Mutating a nanobody against an RNA recognition motif

Target, an RNA recognition motif: MQENNKLYVGNLPYTIDDDALANLFAGIEGVEVAEAKVIIDKFSGRSKGFGFVTVANDEMAQVAITAMNGKEVEGREIVVNIAKPMTNRDDRRPSGGGRQNYGRTYR

Starting nanobody, numbered sequentially along the chain: QVQLVESGGGLVQAGGSLRLSCTASGYGFSRYDMAWYRQAPGKERELVAAITSDGSADYADSVKGRFTISRDNTKNTVSLQMDSLKPEDTAVYYCNADALDRATYSYLNFWGQGTQVTVSS

The predicted pose of the binder on its target:
Amino acid sequence: MQENNKLYVGNLPYTIDDDALANLFAGIEGVEVAEAKVIIDKFSGRSKGFGFVTVANDEMAQVAITAMNGKEVEGREIVVNIAKPMTNRDDRRPSGGGRQNYGRTYR
Amino acid sequence: QVQLVESGGGLVQAGGSLRLSCTASGYGFSRYDMAWYRQAPGKERELVAAITSDGSADYADSVKGRFTISRDNTKNTVSLQMDSLKPEDTAVYYCNADALDRATYSYLNFWGQGTQVTVSS
Repeated sequence: MQENNKLYVGNLPYTIDDDALANLFAGIEGVEVAEAKVIIDKFSGRSKGFGFVTVANDEMAQVAITAMNGKEVEGREIVVNIAKPMTNRDDRRPSGGGRQNYGRTYR
Repeated sequence: QVQLVESGGGLVQAGGSLRLSCTASGYGFSRYDMAWYRQAPGKERELVAAITSDGSADYADSVKGRFTISRDNTKNTVSLQMDSLKPEDTAVYYCNADALDRATYSYLNFWGQGTQVTVSS
């Protein structure tokens, strides 16, 4: 299991949405983006200023960190680090990372 | 990691009141933003009320003035006081907790199993 292929991306300009985040990382030579998600405030619908990018493998994650960590995007110096899972896997998600009958997972 | 257990649901007549409670077990409750969602049969889950880790509350338009969210970080609980209930409030109500863990850069998002609220006319 590739546990080191998900990136935290912080200090994002609030104008960056999921697609813009994906495009930032897809522009890096040698990086394949599998998913990008900006975390949104529940009521306002506005970005919380951070998100996550999943790339194809851990080597691509290191390439992406080297290319993007500390880079200025729209006047803000973004932060890029490996996002590690919780210590064990009690934190189960429904298929597709979506909804379950117990409640909603994040998107 | 946190587990969430809802209670306080039930059958109530229109115009009545219920108080839902969500108890969190685990570490770090005070850092979580908490929310109540609801899902009626055949409908998408919708956000009802939310309260940030620092205590700021917000509400869906359909429940403003009738519902009140509150939290007690010493008891690891979030509550939803529901007054002036209407049949359209009938749904399964779910407790939600989310936070960014800055030690691991993990986004944590937990859900309870839900509690049924049924409002009869």

The structures and binding effects described here were computed, and none was measured.

The first mutant was T52->S/D58->V, in CDR2. T52 had no steady contact, and D58 lay against target F43. The prediction flagged an affinity gain, and the mutant became the template. The nanobody settled differently, with S52 and V58 both against F43 and its N96 hydrogen-bonded to target K42. Valine probably suited the aromatic ring better than a charged aspartate did, though either mutation could have contributed.

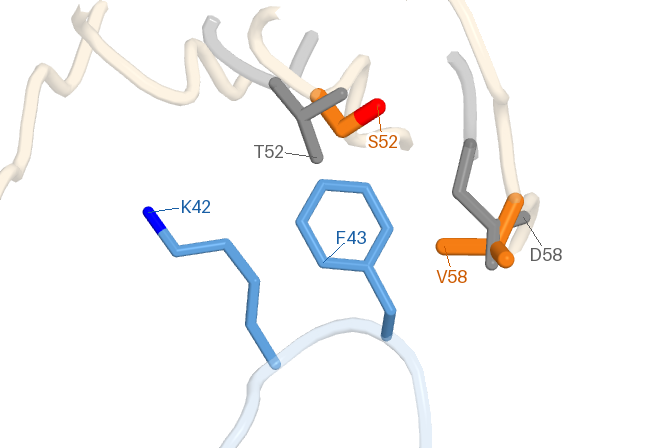
D58->V and T52->S near target K42 and F43, with old side chains gray, new ones orange and target residues blue. Dashes in these pictures mark polar contacts in a single prediction; the description keeps to bonds found in a majority of the models.

V58->Y/Y105->R changed the valine on target F43 and a CDR3 tyrosine that lay against target Y8, N81 and A83, hydrogen-bonding to N81. The pair was a large loss for predicted binding, and the template stayed. No reliable placement emerged, so crowding at 58 and loss of the ring at 105 both remained guesses.

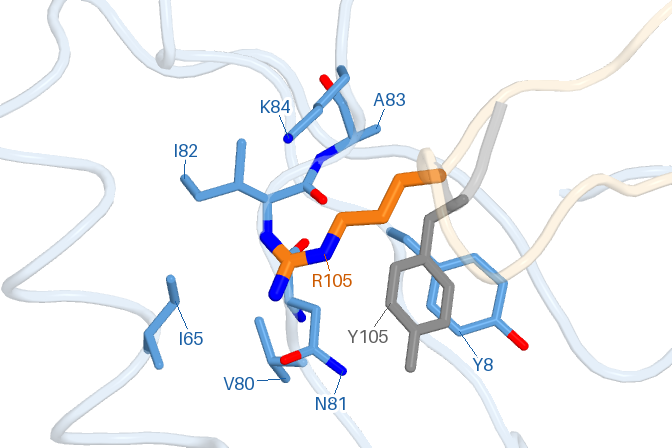
Y105->R laid onto the template's pose, near target Y8, N81 and A83.

In S56->D/V58->T, the serine had only grazed target F43, while the valine rested on it. Basically, the pair left predicted binding about where it was, and it was not kept. Despite some repositioning, D56 still grazed F43 and T58 held the valine's contact. Threonine has nearly the shape of valine, which may explain the tolerance.

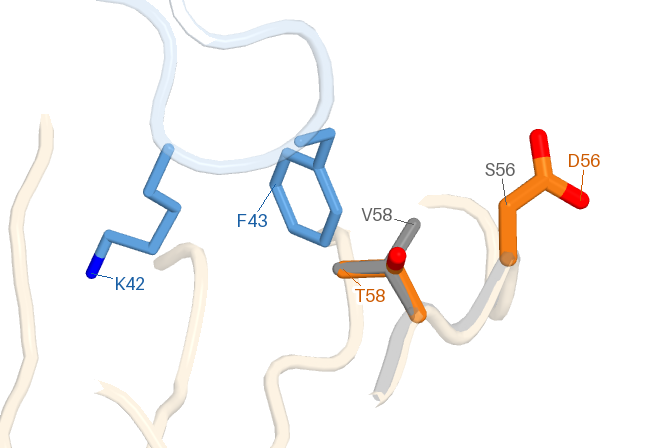
V58->T and S56->D near target K42 and F43, with the template laid onto the mutant's pose.

D98->N/L100->T altered CDR3, where D98 formed salt bridges with target K42 and K48 and L100 touched target Y8 and F50. Predicted recognition was far poorer than in the template, which was retained. The complex could not be modelled with confidence. Removing the charge between the lysines and shortening a hydrophobic side chain were both plausible causes.

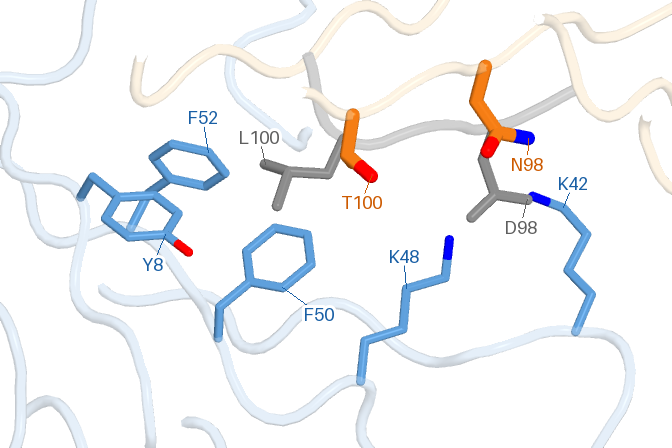
L100->T and D98->N near target Y8, K42, K48 and F50.

Y107->F/L108->G came next. In CDR3, Y107 sat on target I39, F50 and F52, and L108 on target M86. The computed effect was strongly unfavorable, and the pair was dropped. F107 kept the tyrosine's partners, but G108 scarcely reached M86. The nanobody moved, losing the salt bridge from D98 to target K48 and the hydrogen bond from S106 to the backbone of target K84. Glycine may have loosened the loop, although the missing tyrosine hydroxyl could also have mattered.

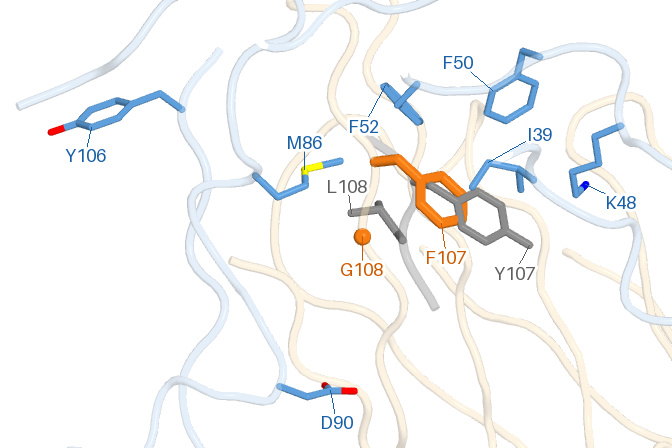
Y107->F and L108->G near target I39, F50, F52 and M86.

A50->P/Y107->V replaced a CDR2 alanine touching target K42 and F43, along with the tyrosine on target I39, F50 and F52. The prediction flagged a large affinity loss, so the template stood. No dependable binding geometry was found. Proline might have distorted the nanobody's strand, and valine was probably too short to cover the hydrophobic patch.

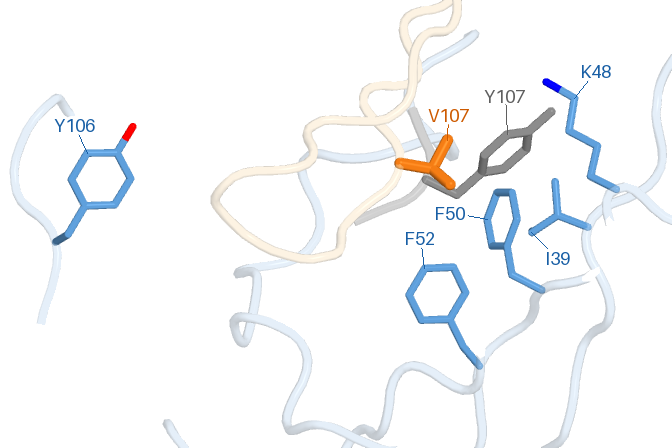
Y107->V near target I39, F50 and F52.

A99->S/F110->R changed CDR3 residues that had no steady contact with the target. The pair was a gain for predicted binding and became the template. In the adjusted complex, S99 still had no steady partner and R110 only brushed target M86. These contacts did not explain the gain.

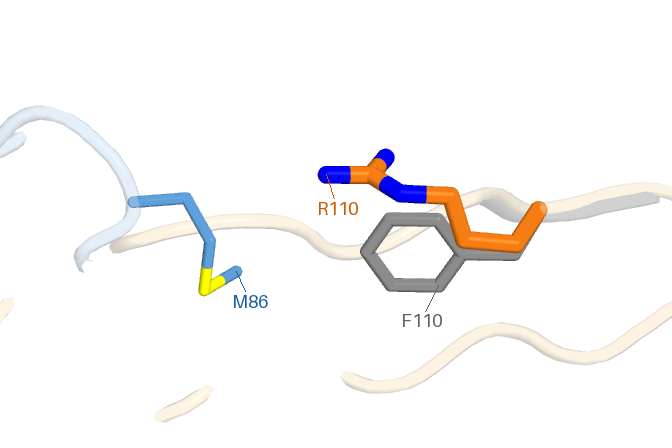
F110->R near target M86, with the preceding template laid onto the mutant's pose.

S53->Y/Y105->R combined a CDR2 serine lacking steady contacts with the tyrosine on target Y8, N81 and A83. Basically, the pair pushed predicted binding far downward, and it was discarded. The model gave no trustworthy placement. Both mutants carrying R105 had now behaved this way, which cast suspicion on the arginine without isolating it.

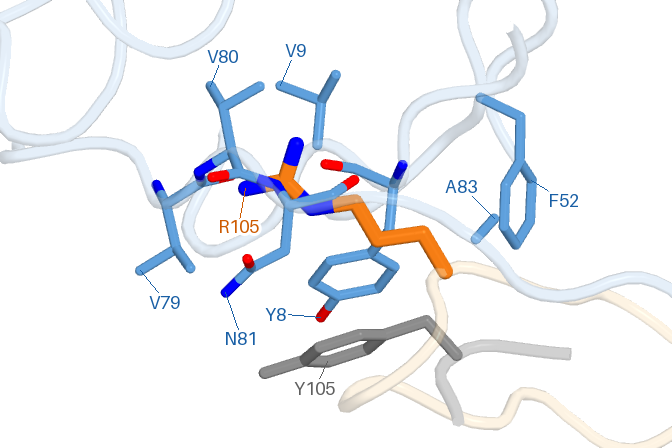
Y105->R laid onto the template's pose, near target Y8, N81 and A83.

In D33->Q/S99->K, the CDR1 aspartate had touched target F43 and formed a salt bridge with target K48, while S99 had no steady partner. Predicted recognition fell far below that of the template, which stayed. Q33 still touched F43 but offered K48 only a hydrogen bond, and K99 found no steady contact. As the nanobody moved, its D98 also lost the bridge to K48. Removing an acid and adding a base probably suited this lysine-bearing loop of the target poorly.

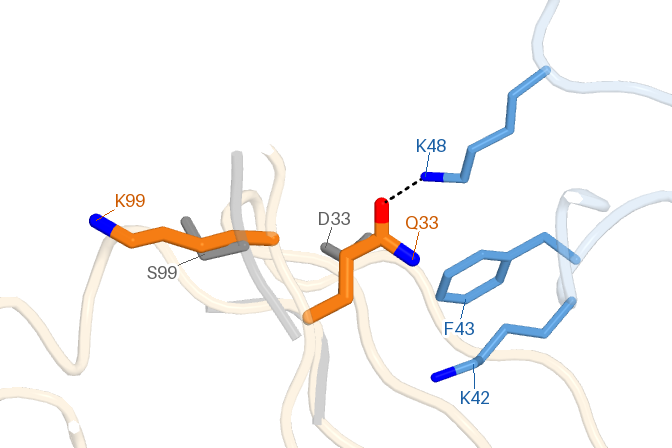
D33->Q and S99->K near target K42, F43 and K48, with the template laid onto the mutant's pose.

A35->Q/I51->W enlarged a CDR1 alanine lying against target K42 and a CDR2 isoleucine at the fringe of target F43. The computed effect was strongly unfavorable, and neither mutation was kept. With no reliable complex to inspect, crowding near K42 or within the nanobody's own fold was only a conjecture.

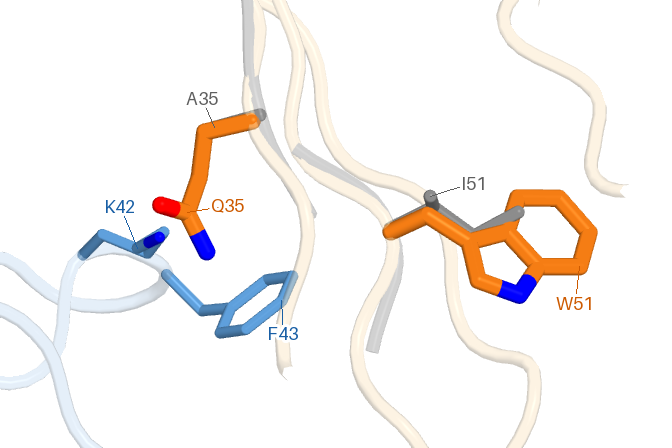
A35->Q and I51->W laid onto the template's pose, near target K42 and F43.

Y27->R/Y105->W changed a CDR1 tyrosine that then had no steady contact, and the tyrosine on target Y8, N81 and A83. The prediction flagged little change in affinity, and the template was retained. The nanobody shifted, but W105 covered the same target residues, and R27 made no steady contact. Set beside the arginine mutants, this suggested that an aromatic face was what suited position 105.

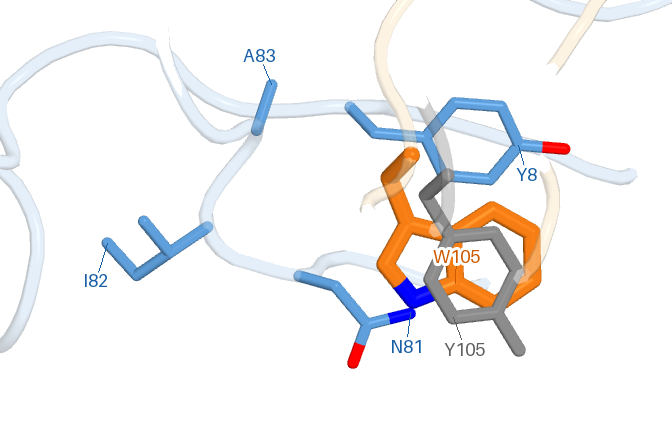
Y105->W near target Y8, N81 and A83, with the template laid onto the mutant's pose.

In L100->Y/S106->G, the leucine had rested on target Y8 and F50, and the serine had touched target M86 and hydrogen-bonded to the backbone of target K84. The pair was a large loss for predicted binding and was dropped. Y100 kept the leucine's partners and added a hydrogen bond to Y8, and framework Y37 met target K42. However, G106 had no steady contact, the nanobody's T104 lost its backbone hydrogen bond and packing with K84, and its D33 lost the bridge to target K48. The bulkier ring or the flexible glycine may have displaced CDR3, costing more than the new contacts returned.

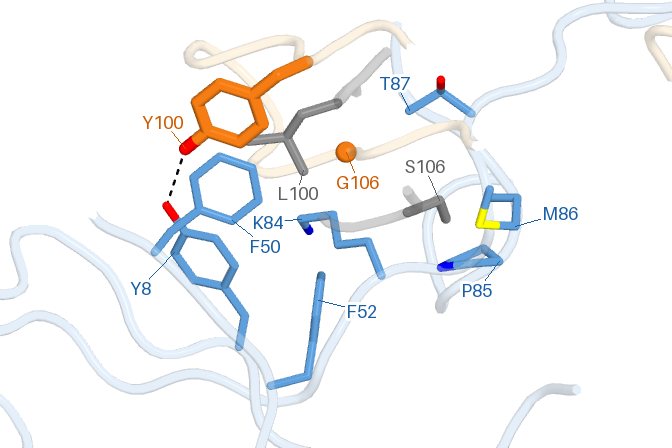
L100->Y and S106->G near target Y8, F50, K84 and M86.

S53->N/S99->N replaced serines in CDR2 and CDR3 that lacked steady contacts. Basically, predicted binding went nowhere, and the template stayed. The nanobody moved, but neither asparagine engaged the target, so both positions seemed to tolerate a modest, neutral polar side chain.

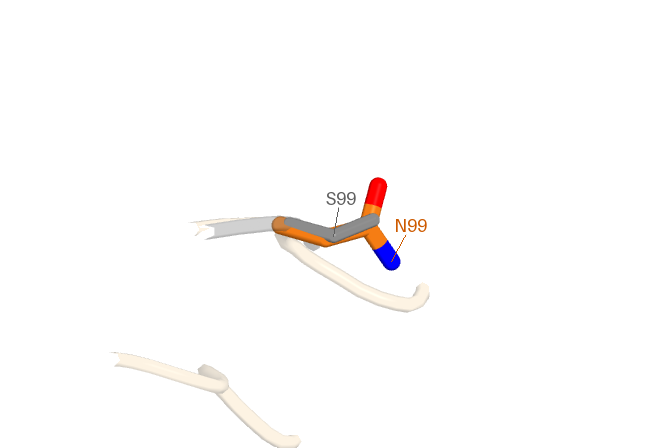
S99->N with the template laid onto the mutant's pose and no target residue near enough to draw.

D33->Y/L100->W put large rings in place of the aspartate at target F43 and K48 and the leucine on target Y8 and F50. Predicted recognition was far poorer than in the template, and the mutant was set aside. Its placement was too uncertain to read. Tyrosine could not supply the salt bridge, and tryptophan may have been too large for the leucine's site.

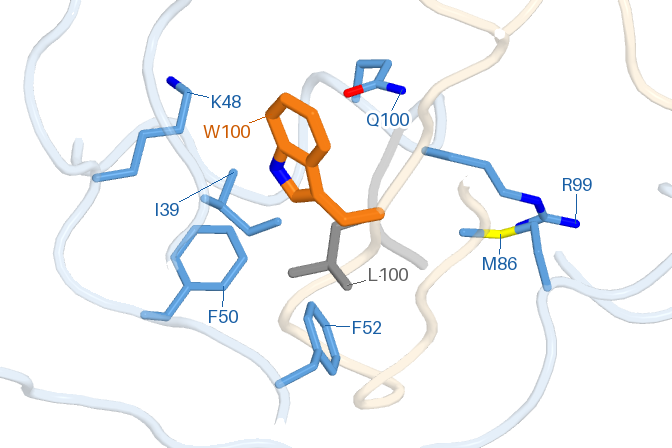
L100->W near target I39, F50 and F52.

S106->A/L108->M changed CDR3 residues that both touched target M86, with the serine also hydrogen-bonded to the backbone of target K84. The computed effect was favorable, and the mutant became the template. A106 and M108 both lay against M86. The serine's hydrogen bond was gone, while the nanobody's D33 gained a backbone hydrogen bond with target K42. Alanine and a flexible methionine may have fitted the nonpolar M86 better, without the looseness of the earlier glycines.

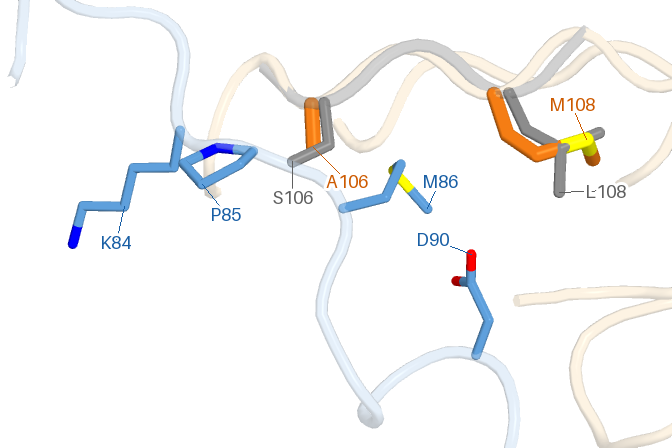
S106->A and L108->M near target K84, P85 and M86.

A35->W/Y107->L altered the alanine against target K42 and the tyrosine on target I39, F50 and F52. The prediction flagged a large affinity loss, and the template stood. No convincing complex formed in the model. As with the earlier mutants at these positions, too much bulk at 35 or the loss of tyrosine at 107 could have been responsible.

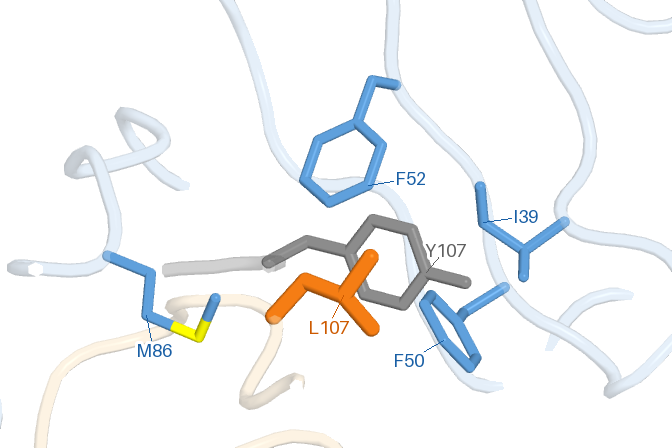
Y107->L near target I39, F50, F52 and M86.

In V58->W/T104->E, the valine had sat on target F43, and the CDR3 threonine had lain against target K84, joined to it by a backbone-to-backbone hydrogen bond. The pair was a large loss for predicted binding and was not kept. E104 preserved the threonine's contacts, W58 touched F43 and hydrogen-bonded to its backbone, and framework L47 met target K42. But the nanobody moved, and its D33 lost the backbone bond with K42. Both mutants with a large ring at 58 had fared badly, hinting at limited room, though the contacts did not clearly account for so large a drop.

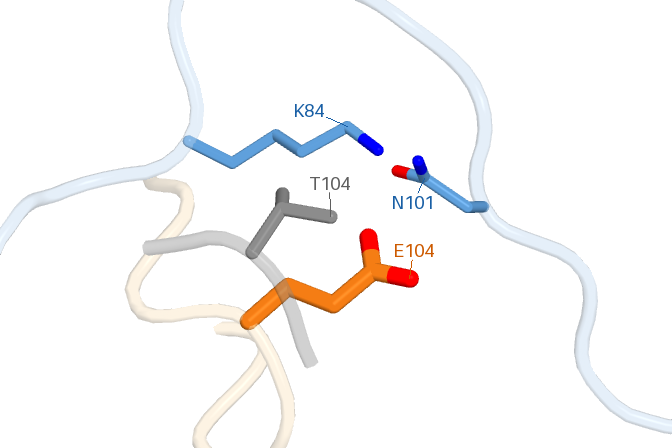
T104->E near target K84.

The best design was therefore the template carrying T52->S/D58->V/A99->S/S106->A/L108->M/F110->R. It was predicted to bind far better than the starting nanobody, with moderate confidence in the modelled interface.

Its sequence was: QVQLVESGGGLVQAGGSLRLSCTASGYGFSRYDMAWYRQAPGKERELVAAISSDGSAVYADSVKGRFTISRDNTKNTVSLQMDSLKPEDTAVYYCNADSLDRATYAYMNRWGQGTQVTVSS

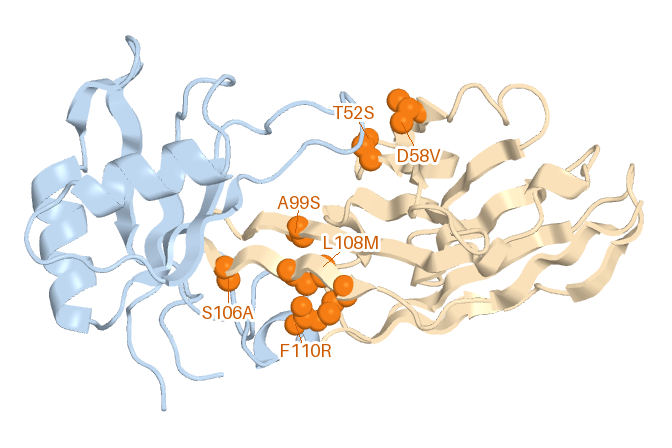
The whole final complex, with the target pale blue, the nanobody pale orange and the side chains that differ from the start as orange spheres.

Because the mutations came in pairs, the preferences at single positions remained inferences. At the target loop bearing K42, F43 and K48, the predictions favored acids at nanobody positions 33 and 98 to pair with the lysines, with N96 hydrogen-bonding to K42. They also favored compact side chains around K42 and F43: alanine at 35 and 50, serine at 52, and valine or threonine at 58.

On the target's strands, the predictions favored nanobody leucine 100 against Y8 and F50, tyrosine or tryptophan at 105 over Y8, N81 and A83, and tyrosine 107 on I39, F50 and F52. Along target K84 to M86, they favored the backbone bond from nanobody T104 and nonpolar side chains at 106 and 108. In the final model, nanobody R102 also hydrogen-bonded to target Y8, and nanobody Y27 reached target D91 and R93.

The predictions disfavored mutants that removed either acid, added bulk at nanobody positions 35 or 58, replaced L100 or Y107, or introduced arginine at 105 or glycine at 106 or 108. An extra hydrogen bond did not rescue predicted binding when established contacts were lost elsewhere.